# Side-chain requirements of a minibinder against a bacterial nucleotidyltransferase domain

The target was a bacterial nucleotidyltransferase domain-containing protein.

Target sequence: MNIDELKKRLQPVFKKHNIEKVILFGSFARGEASRRSDIDLILVQNTKLRFLDRYDDVLPSFSRALPEWDVDLLIYTPAELKKISNRHFIRQALKEGKVLYESQ

Starting minibinder sequence: RTRLEVRAEIIEFLKKHPDLSIRDSIRRLLTEHGLSASDAIWFAEFLGEADAVENGSGDDEEARRFVRAAEEVLQ

The predicted pose of the binder on its target:
Amino acid sequence: MNIDELKKRLQPVFKKHNIEKVILFGSFARGEASRRSDIDLILVQNTKLRFLDRYDDVLPSFSRALPEWDVDLLIYTPAELKKISNRHFIRQALKEGKVLYESQ
Amino acid sequence: RTRLEVRAEIIEFLKKHPDLSIRDSIRRLLTEHGLSASDAIWFAEFLGEADAVENGSGDDEEARRFVRAAEEVLQ
């Protein structure tokens, strides 16, 4: 799986769920991925759902689009991501990350 | 079982048990849902992110508290 194929498979999912930005991080972003590596994604979603409820909506779509891969999802609104951007984990993910998708 | 399936089970568990402590949640997930140690650490990190989002500090200290609780259960 390369990044371009990943983008293609996930485009319908991003549009369906009002996802405005997707950041790939971790081993795939660093070019160090193997067949057993997780796909690590931060999703920026325009939603009124509480943090945990977002996953009920989104996880089945990812499971259908990427059935052979382990995917690690963190879903934030734009305001939430800005609020937590100082956290070390988030800073590192944003620093090494690649923007897979951005609406507009 | 995929990681997405494990995450869905964890989220369903949390929604059914909003008042359990993180320690008791981890114990039940390990014993009743077959979570691995790495899944338990991910769970603790995930709760730290949910707490930061919902209760607002953005501080790494909260994430360390959740992870420490998970590590204590795993000992």
């Amino acid at each position: 799986m390369n990044i371009d194929e990943l983008k293609k498979r996930l485009q319908p999912v991003f549009k369906k769920h009002n996802i405005e930005k997707v950041i790939l991080f971790g081993s795939f972003a660093r070019g160090e991925a193997s067949r057993r590596s997780d796909i690590d994604l931060i999703l920026v979603q325009n939603t009124k759902l509480r943090f945990l409820d977002r996953y009920d909506d989104v996880l089945p779509s990812f499971s259908r689009a990427l059935p052979e891969w382990d995917v690690d999802l963190l879903i934030y609104t734009p305001a939430e991501l800005k609020k937590i951007s100082n956290r070390h984990f988030i800073r590192q993910a944003l620093k090494e990350g690649k923007v897979l998708y951005e609406s507009q | 079982r995929t990681r997405l399936e494990v995450r869905a089970e964890i989220i369903e568990f949390l929604k059914k048990h909003p008042d359990l402590s993180i320690r008791d949640s981890i114990r039940r997930l390990l014993t009743e849902h077959g979570l691995s140690a790495s899944d338990a650490i991910w769970f603790a990190e995930f709760l730290g992110e949910a707490d930061a989002v919902e209760n607002g500090s953005g501080d790494d200290e909260e994430a360390r508290r959740f992870v420490r609780a998970a590590e204590e259960v795993l000992q």

All structures and binding effects described here were computed, and none was measured.

## Helices 1 and 3 and the charged target surface

The first mutant combined T2M, I11L and K15Y, and predicted affinity decreased relative to the starting design. Binder T2 had only grazed target D70, but I11 had rested against target L52 and Y55, and K15 had formed salt bridges with target D53 and D56. The mutant could not be placed reliably on the target. Losing a positive charge beside the aspartates is a plausible cause, although the three substitutions were not separated.

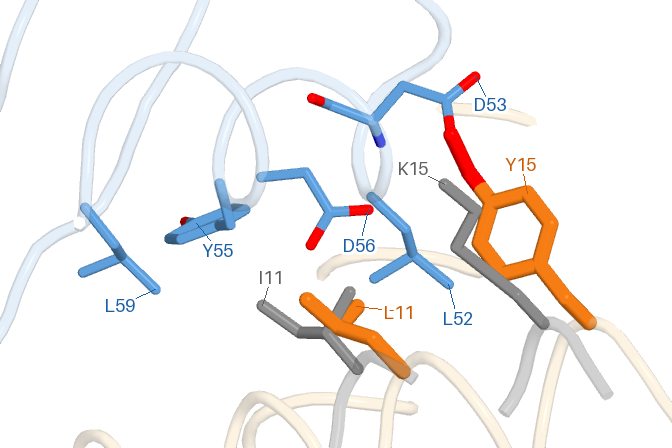
I11L and K15Y near target L52, D53, Y55 and D56, with old side chains in gray, new ones in orange and target residues in blue. Each close-up shows one of several predicted models, with close polar atoms joined by dashes; the discussion ignores those that don't recur across predictions.

R7I, E49K and V53R together were also expected to hurt. Binder R7 had paired with target D72, and V53 had lain against target F51, Y76 and E80. Binder E49 had touched target L74, hydrogen-bonded to Y76 and formed a salt bridge with R87. No dependable binding mode emerged, perhaps because lysine would repel R87 and arginine would bring a long, charged chain into a partly aromatic site.

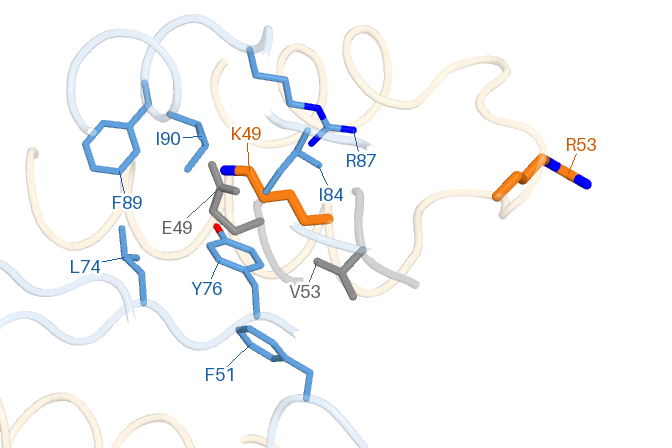
E49K and V53R beside target F51, Y76 and R87.

On its own, E54Y was predicted to be harmful. The binder's glutamate had formed a salt bridge with target R50, which a neutral tyrosine cannot replace, and the mutant's placement was uncertain. Either the lost charge or the added bulk may have been responsible.

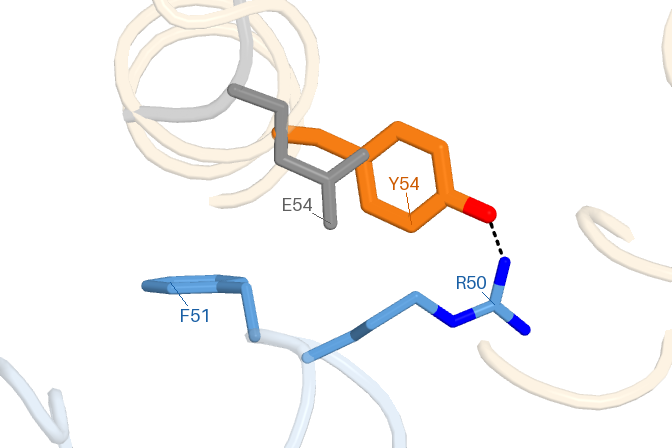
E54Y beside target R50 and F51.

## The patch around target F51 and L52

Predicted affinity increased with the single substitution A50Y. The binder's alanine had reached only target F51, whereas tyrosine lay against both F51 and L52, suggesting that the ring covered hydrophobic surface that a methyl group left open. Nearby, binder F46 gained contact with target L74, E49 with F89, and A52 with R87. This mutant became the working design.

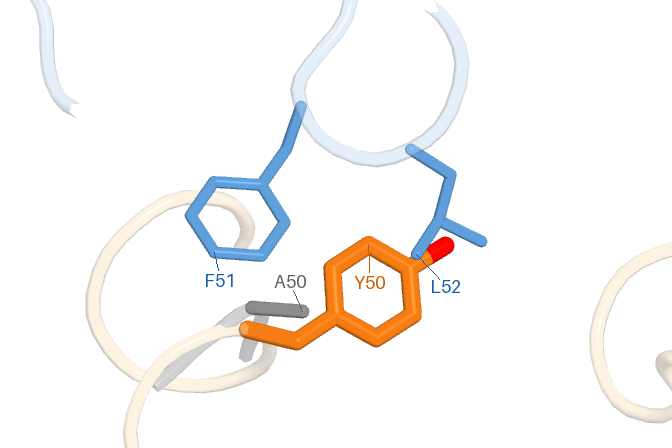
A50Y beside target F51 and L52.

## The two ends of the interface

With L4F, V53F and D60E, predicted affinity fell sharply. Binder L4 had nestled against target F62, S63 and V71, and V53 against target F51, Y76 and E80. Binder D60 had lain along target R87 and H88, hydrogen-bonding to the H88 backbone. Every replacement was larger than the original, so crowding may explain why no reliable complex was obtained.

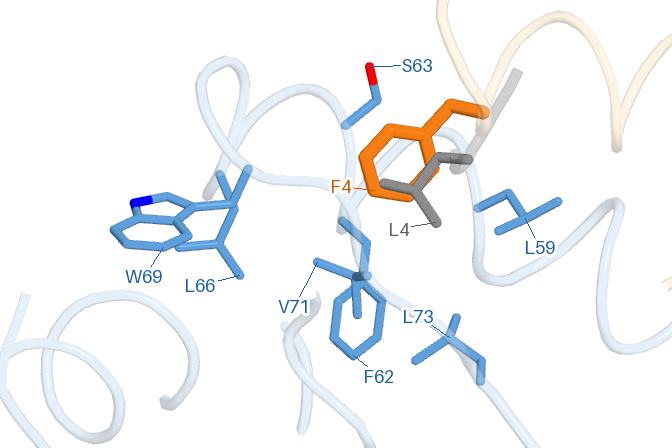
L4F among target L59, F62, S63, V71 and L73.

The combination of R3N, E49L and E54M was likewise predicted to be very harmful. Binder R3 had formed a salt bridge with target D38 and a backbone hydrogen bond with D70, while E54 only brushed target F51 in this working design. Leucine at binder position 49 could supply neither the hydrogen bond to target Y76 nor the salt bridge to R87. The mutant had no well-defined position on the target, possibly because charge pairs were removed at both ends.

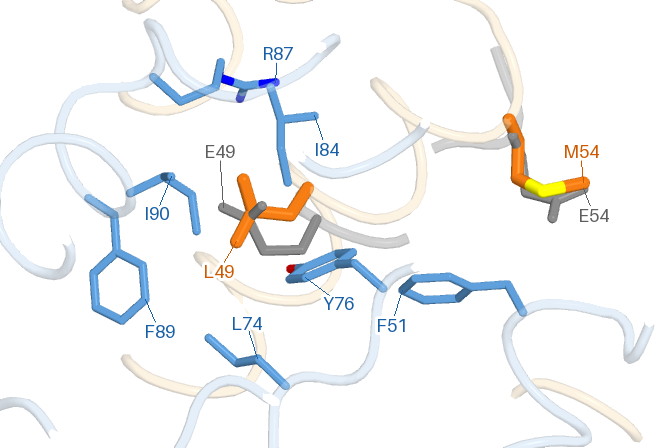
E49L and E54M near target F51, Y76, R87 and F89.

R3F, L4F and E49R were expected to hurt badly. Phenylalanines replaced the binder arginine that had paired with target D38 and the leucine beside target F62 and V71, while position 49 took on the same charge as its former partner, target R87. The modelled arrangement was again unreliable, so repulsion and poor fit could not be told apart.

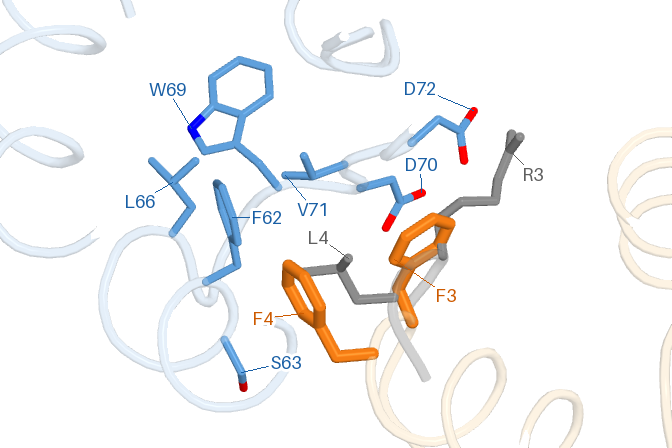
L4F and R3F near target F62, D70, V71 and D72.

## Helix 1 along target L52 to F62

R7Y, G56A and D60N left predicted affinity about unchanged, and were not carried forward. Binder Y7 gave up the salt bridge with target D72, but settled against Y55 and L59 and hydrogen-bonded to the L73 backbone. Binder A56 made no lasting contact, and N60 lost the hydrogen bond to target H88, merely skimming R87. Gains and losses may have cancelled, and the result suggested that position 7 did not need a charge.

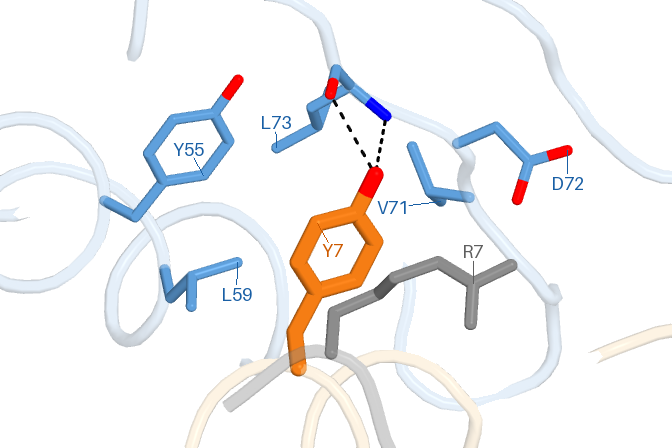
R7Y near target Y55, L59, D72 and L73.

A large decrease in predicted affinity followed L14I, K15H and E49D. Binder L14 and K15 had both touched target L52, with K15 also pairing with D53 and D56. Histidine is shorter than lysine and mostly uncharged, and aspartate at binder position 49 kept the charge suited to target R87 but had less reach. These changes may have loosened both helices, although the structure was too uncertain to show this.

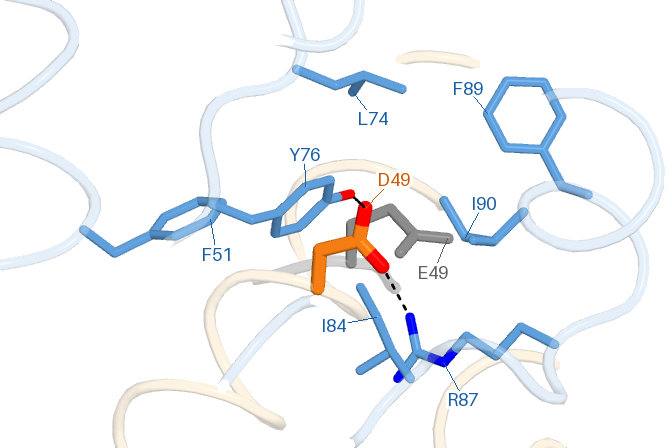
E49D near target L74, Y76, R87 and F89.

The mutant carrying R7L, K15R and E45H showed an increase in predicted affinity. Binder L7 traded the salt bridge with target D72 for nonpolar contact with Y55 and L59. Binder R15 kept the salt bridges to target D53 and D56 and added a hydrogen bond to the L52 backbone. Binder H45 met target F89, where glutamate had made no steady contact. Any of these could have contributed, and all three substitutions entered the working design.

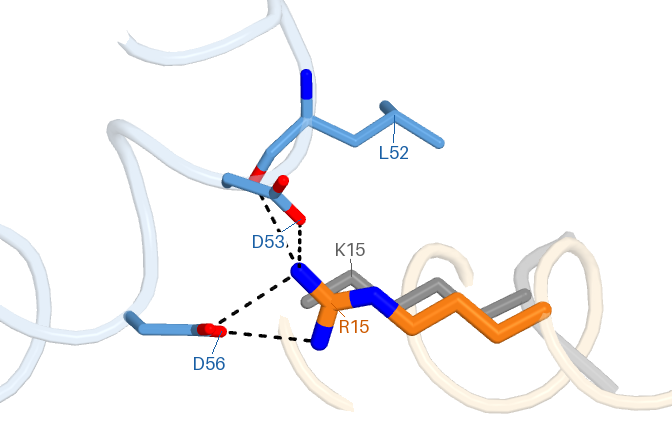
K15R beside target L52, D53 and D56.

L4Y, R15H and H45S lowered predicted affinity greatly. Binder Y4 still touched target F62 and V71 and added hydrogen bonds to the backbone of F62 and L66, but left L73. Binder H15 retained a hydrogen bond to target D56 without either salt bridge, and S45 no longer reached target F89. The tyrosine's new bonds apparently did not offset these losses, and the ring may itself have fitted poorly.

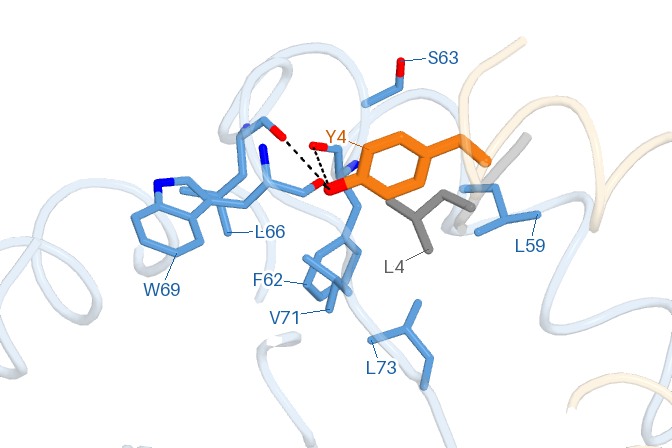
L4Y among target F62, S63, L66, V71 and L73.

## The acidic cluster at target D38, D40 and D72

Together, E9I, I10Q and W42R were predicted to be helpful. Binder positions 9 and 10 made no steady target contact before or after. Binder W42 had lain against target D72, L74 and F89, whereas arginine formed salt bridges with D38, D40 and D72, and binder R3 lost its own bridge to D38. A positive charge among these aspartates is the likeliest explanation, though it was not tested alone. All three substitutions were carried forward.

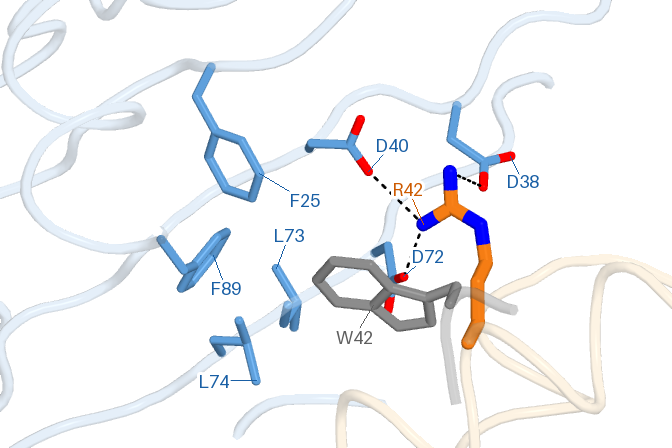
W42R near target D38, D40, D72, L74 and F89.

## The binder's body and the surface around target R87

Predicted affinity decreased with L29A, A69I and L74I, in binder helices 2 and 4. None of these positions held a contact with the target in either form, so the interface did not explain the result. Disturbed packing within the binder is one possibility.

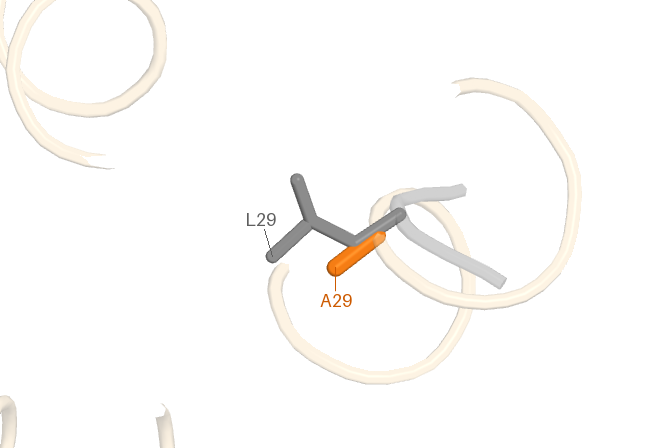
L29A, with no target residue close enough to be drawn.

V53F, D59F and D60M were predicted to be strongly harmful. Binder F53 kept the valine's contacts and also reached target I84, F59 stayed at the fringe of target R87, and M60 touched R87 but lost H88 and its backbone hydrogen bond. Farther away, binder R42 lost its salt bridge to target D40 and H45 left F89. The larger ring may have shifted the binder, or the loss of two acidic residues near R87 may have mattered more.

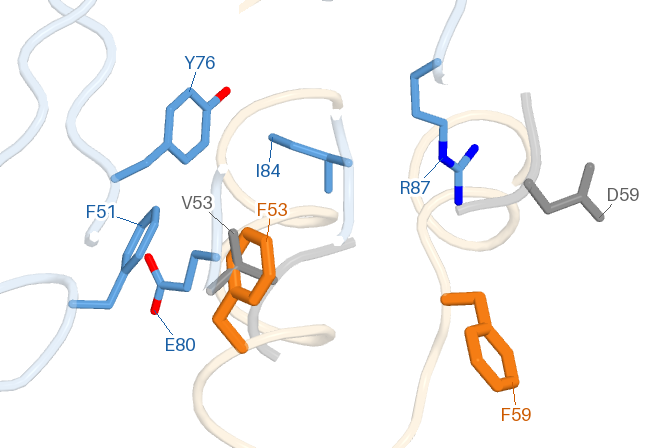
V53F and D59F near target F51, Y76, I84 and R87.

The set A8V, E49D and V53L was expected to hurt. Binder position 8 remained marginal to target L59, and L53 touched the same residues as valine had. Binder D49 preserved the bonds to target Y76 and R87, but exchanged contact with L74 and F89 for F51 and Y76. Binder D60 also lost its hold on target H88. A shorter acid may have kept its polar partners only by drawing the helix into a less favorable position.

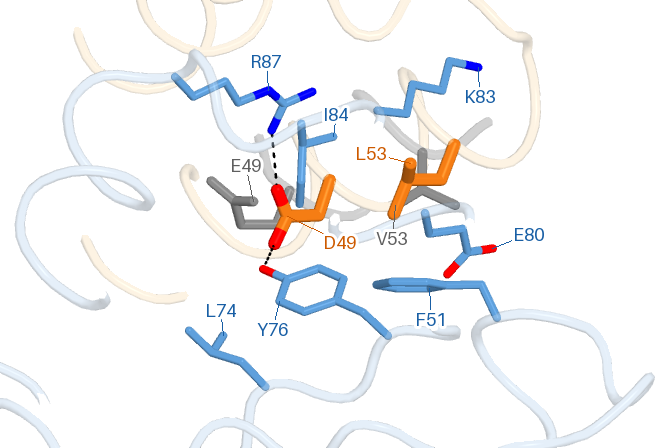
E49D and V53L near target F51, L74, Y76 and R87.

Predicted affinity dropped steeply for L7S, Y50F and A52L. Binder F50 still covered target F51 and L52, and the new leucine at binder position 52 still met target R87. Binder S7, however, lost target Y55 and scarcely reached L59, while binder H45 and E49 both left target F89. The vacated hydrophobic site at position 7 is the most evident explanation, but a role for the other substitutions could not be excluded.

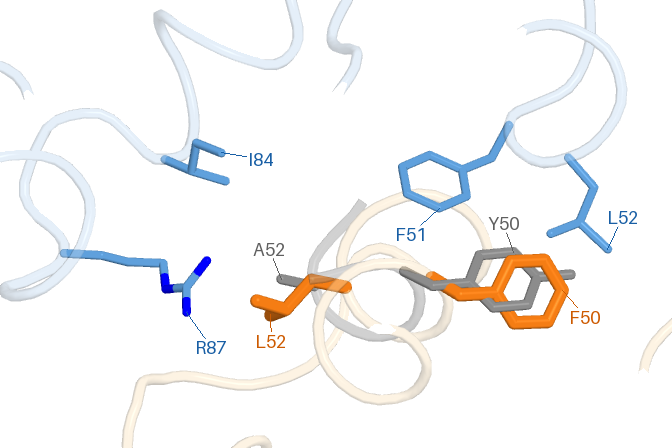
Y50F and A52L near target F51, L52, I84 and R87.

G48I alone was predicted to be harmful. Like the binder's glycine, isoleucine made only glancing contact with target R87, and binder H45 lost contact with target F89. The branched side chain may have nudged helix 3 without adding useful packing.

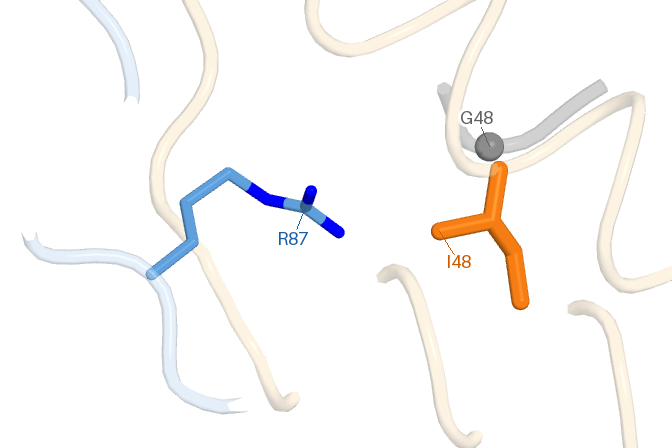
G48I beside target R87.

## Binder positions at and beyond the rim

V6S was predicted to be harmless, with affinity about the same. Neither side chain made a steady target contact, consistent with a position that contributed little to the interface. The working design kept its valine.

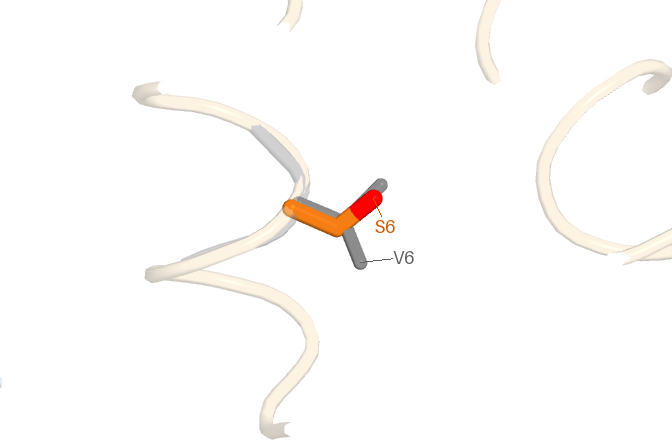
V6S, with no target residue near enough to be shown.

D51Y, D59S and R65S increased predicted affinity and were retained. Binder positions 51 and 65 had no persistent target contact in either form, and position 59 remained only loosely near target R87. The contacts did not account for the gain, which may have arisen within the binder.

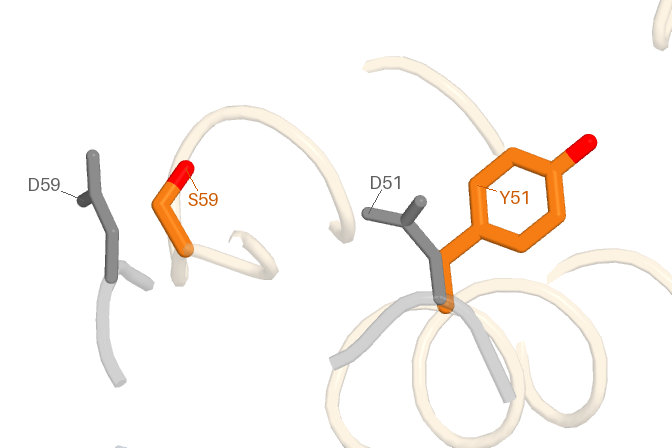
D59S and D51Y, with no target residue within drawing range.

## The resulting interface

That mutant was the best design overall, with a confidently modelled interface and predicted binding far better than at the start. It carried R7L, E9I, I10Q, K15R, W42R, E45H, A50Y, D51Y, D59S and R65S.

Final sequence: RTRLEVLAIQIEFLRKHPDLSIRDSIRRLLTEHGLSASDAIRFAHFLGEYYAVENGSGSDEEARSFVRAAEEVLQ

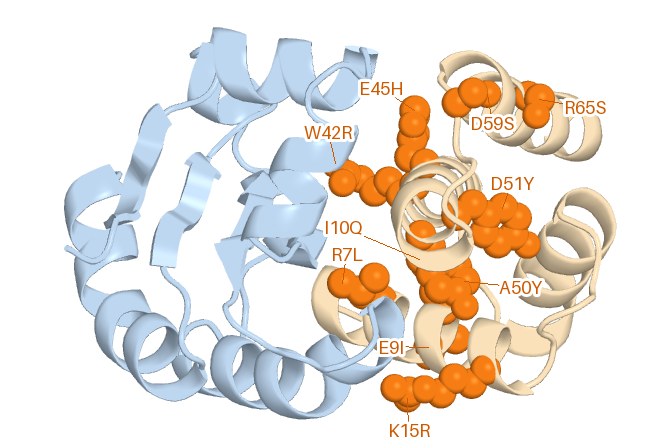
The final complex, with the target in pale blue, the binder in pale orange and side chains that differ from the start as orange spheres.

The predictions favored a hydrophobic center built on binder helices 1 and 3. Binder I11, L14, F46 and Y50 covered target F51, L52 and Y55 between them, and the ring at position 50 was the only gain traced to a single substitution. Moderate aliphatic side chains suited the flanks: binder L4 against target F62, V71 and L73, L7 against Y55 and L59, and V53 against F51, Y76 and E80.

Around this center, the predictions favored complementary charge. Binder R3 and R42 faced the target's acidic cluster of D38, D40 and D72, and binder R15 paired with target D53 and D56. On the other side, binder E49 engaged target Y76 and R87, E54 paired with target R50, and D60 bonded to the backbone of target H88. Binder E12 remained close to the like-charged target D56, and no substitution there was tested.

The predictions disfavored tyrosine at binder position 54 and isoleucine at 48, each tested alone. On the weaker evidence of combined substitutions, they also argued against aromatic rings at position 4, anything larger than valine at 53, serine at 7, loss of the positive charge at 3 or 15, and any of the tested replacements for glutamate at 49, including the shorter aspartate.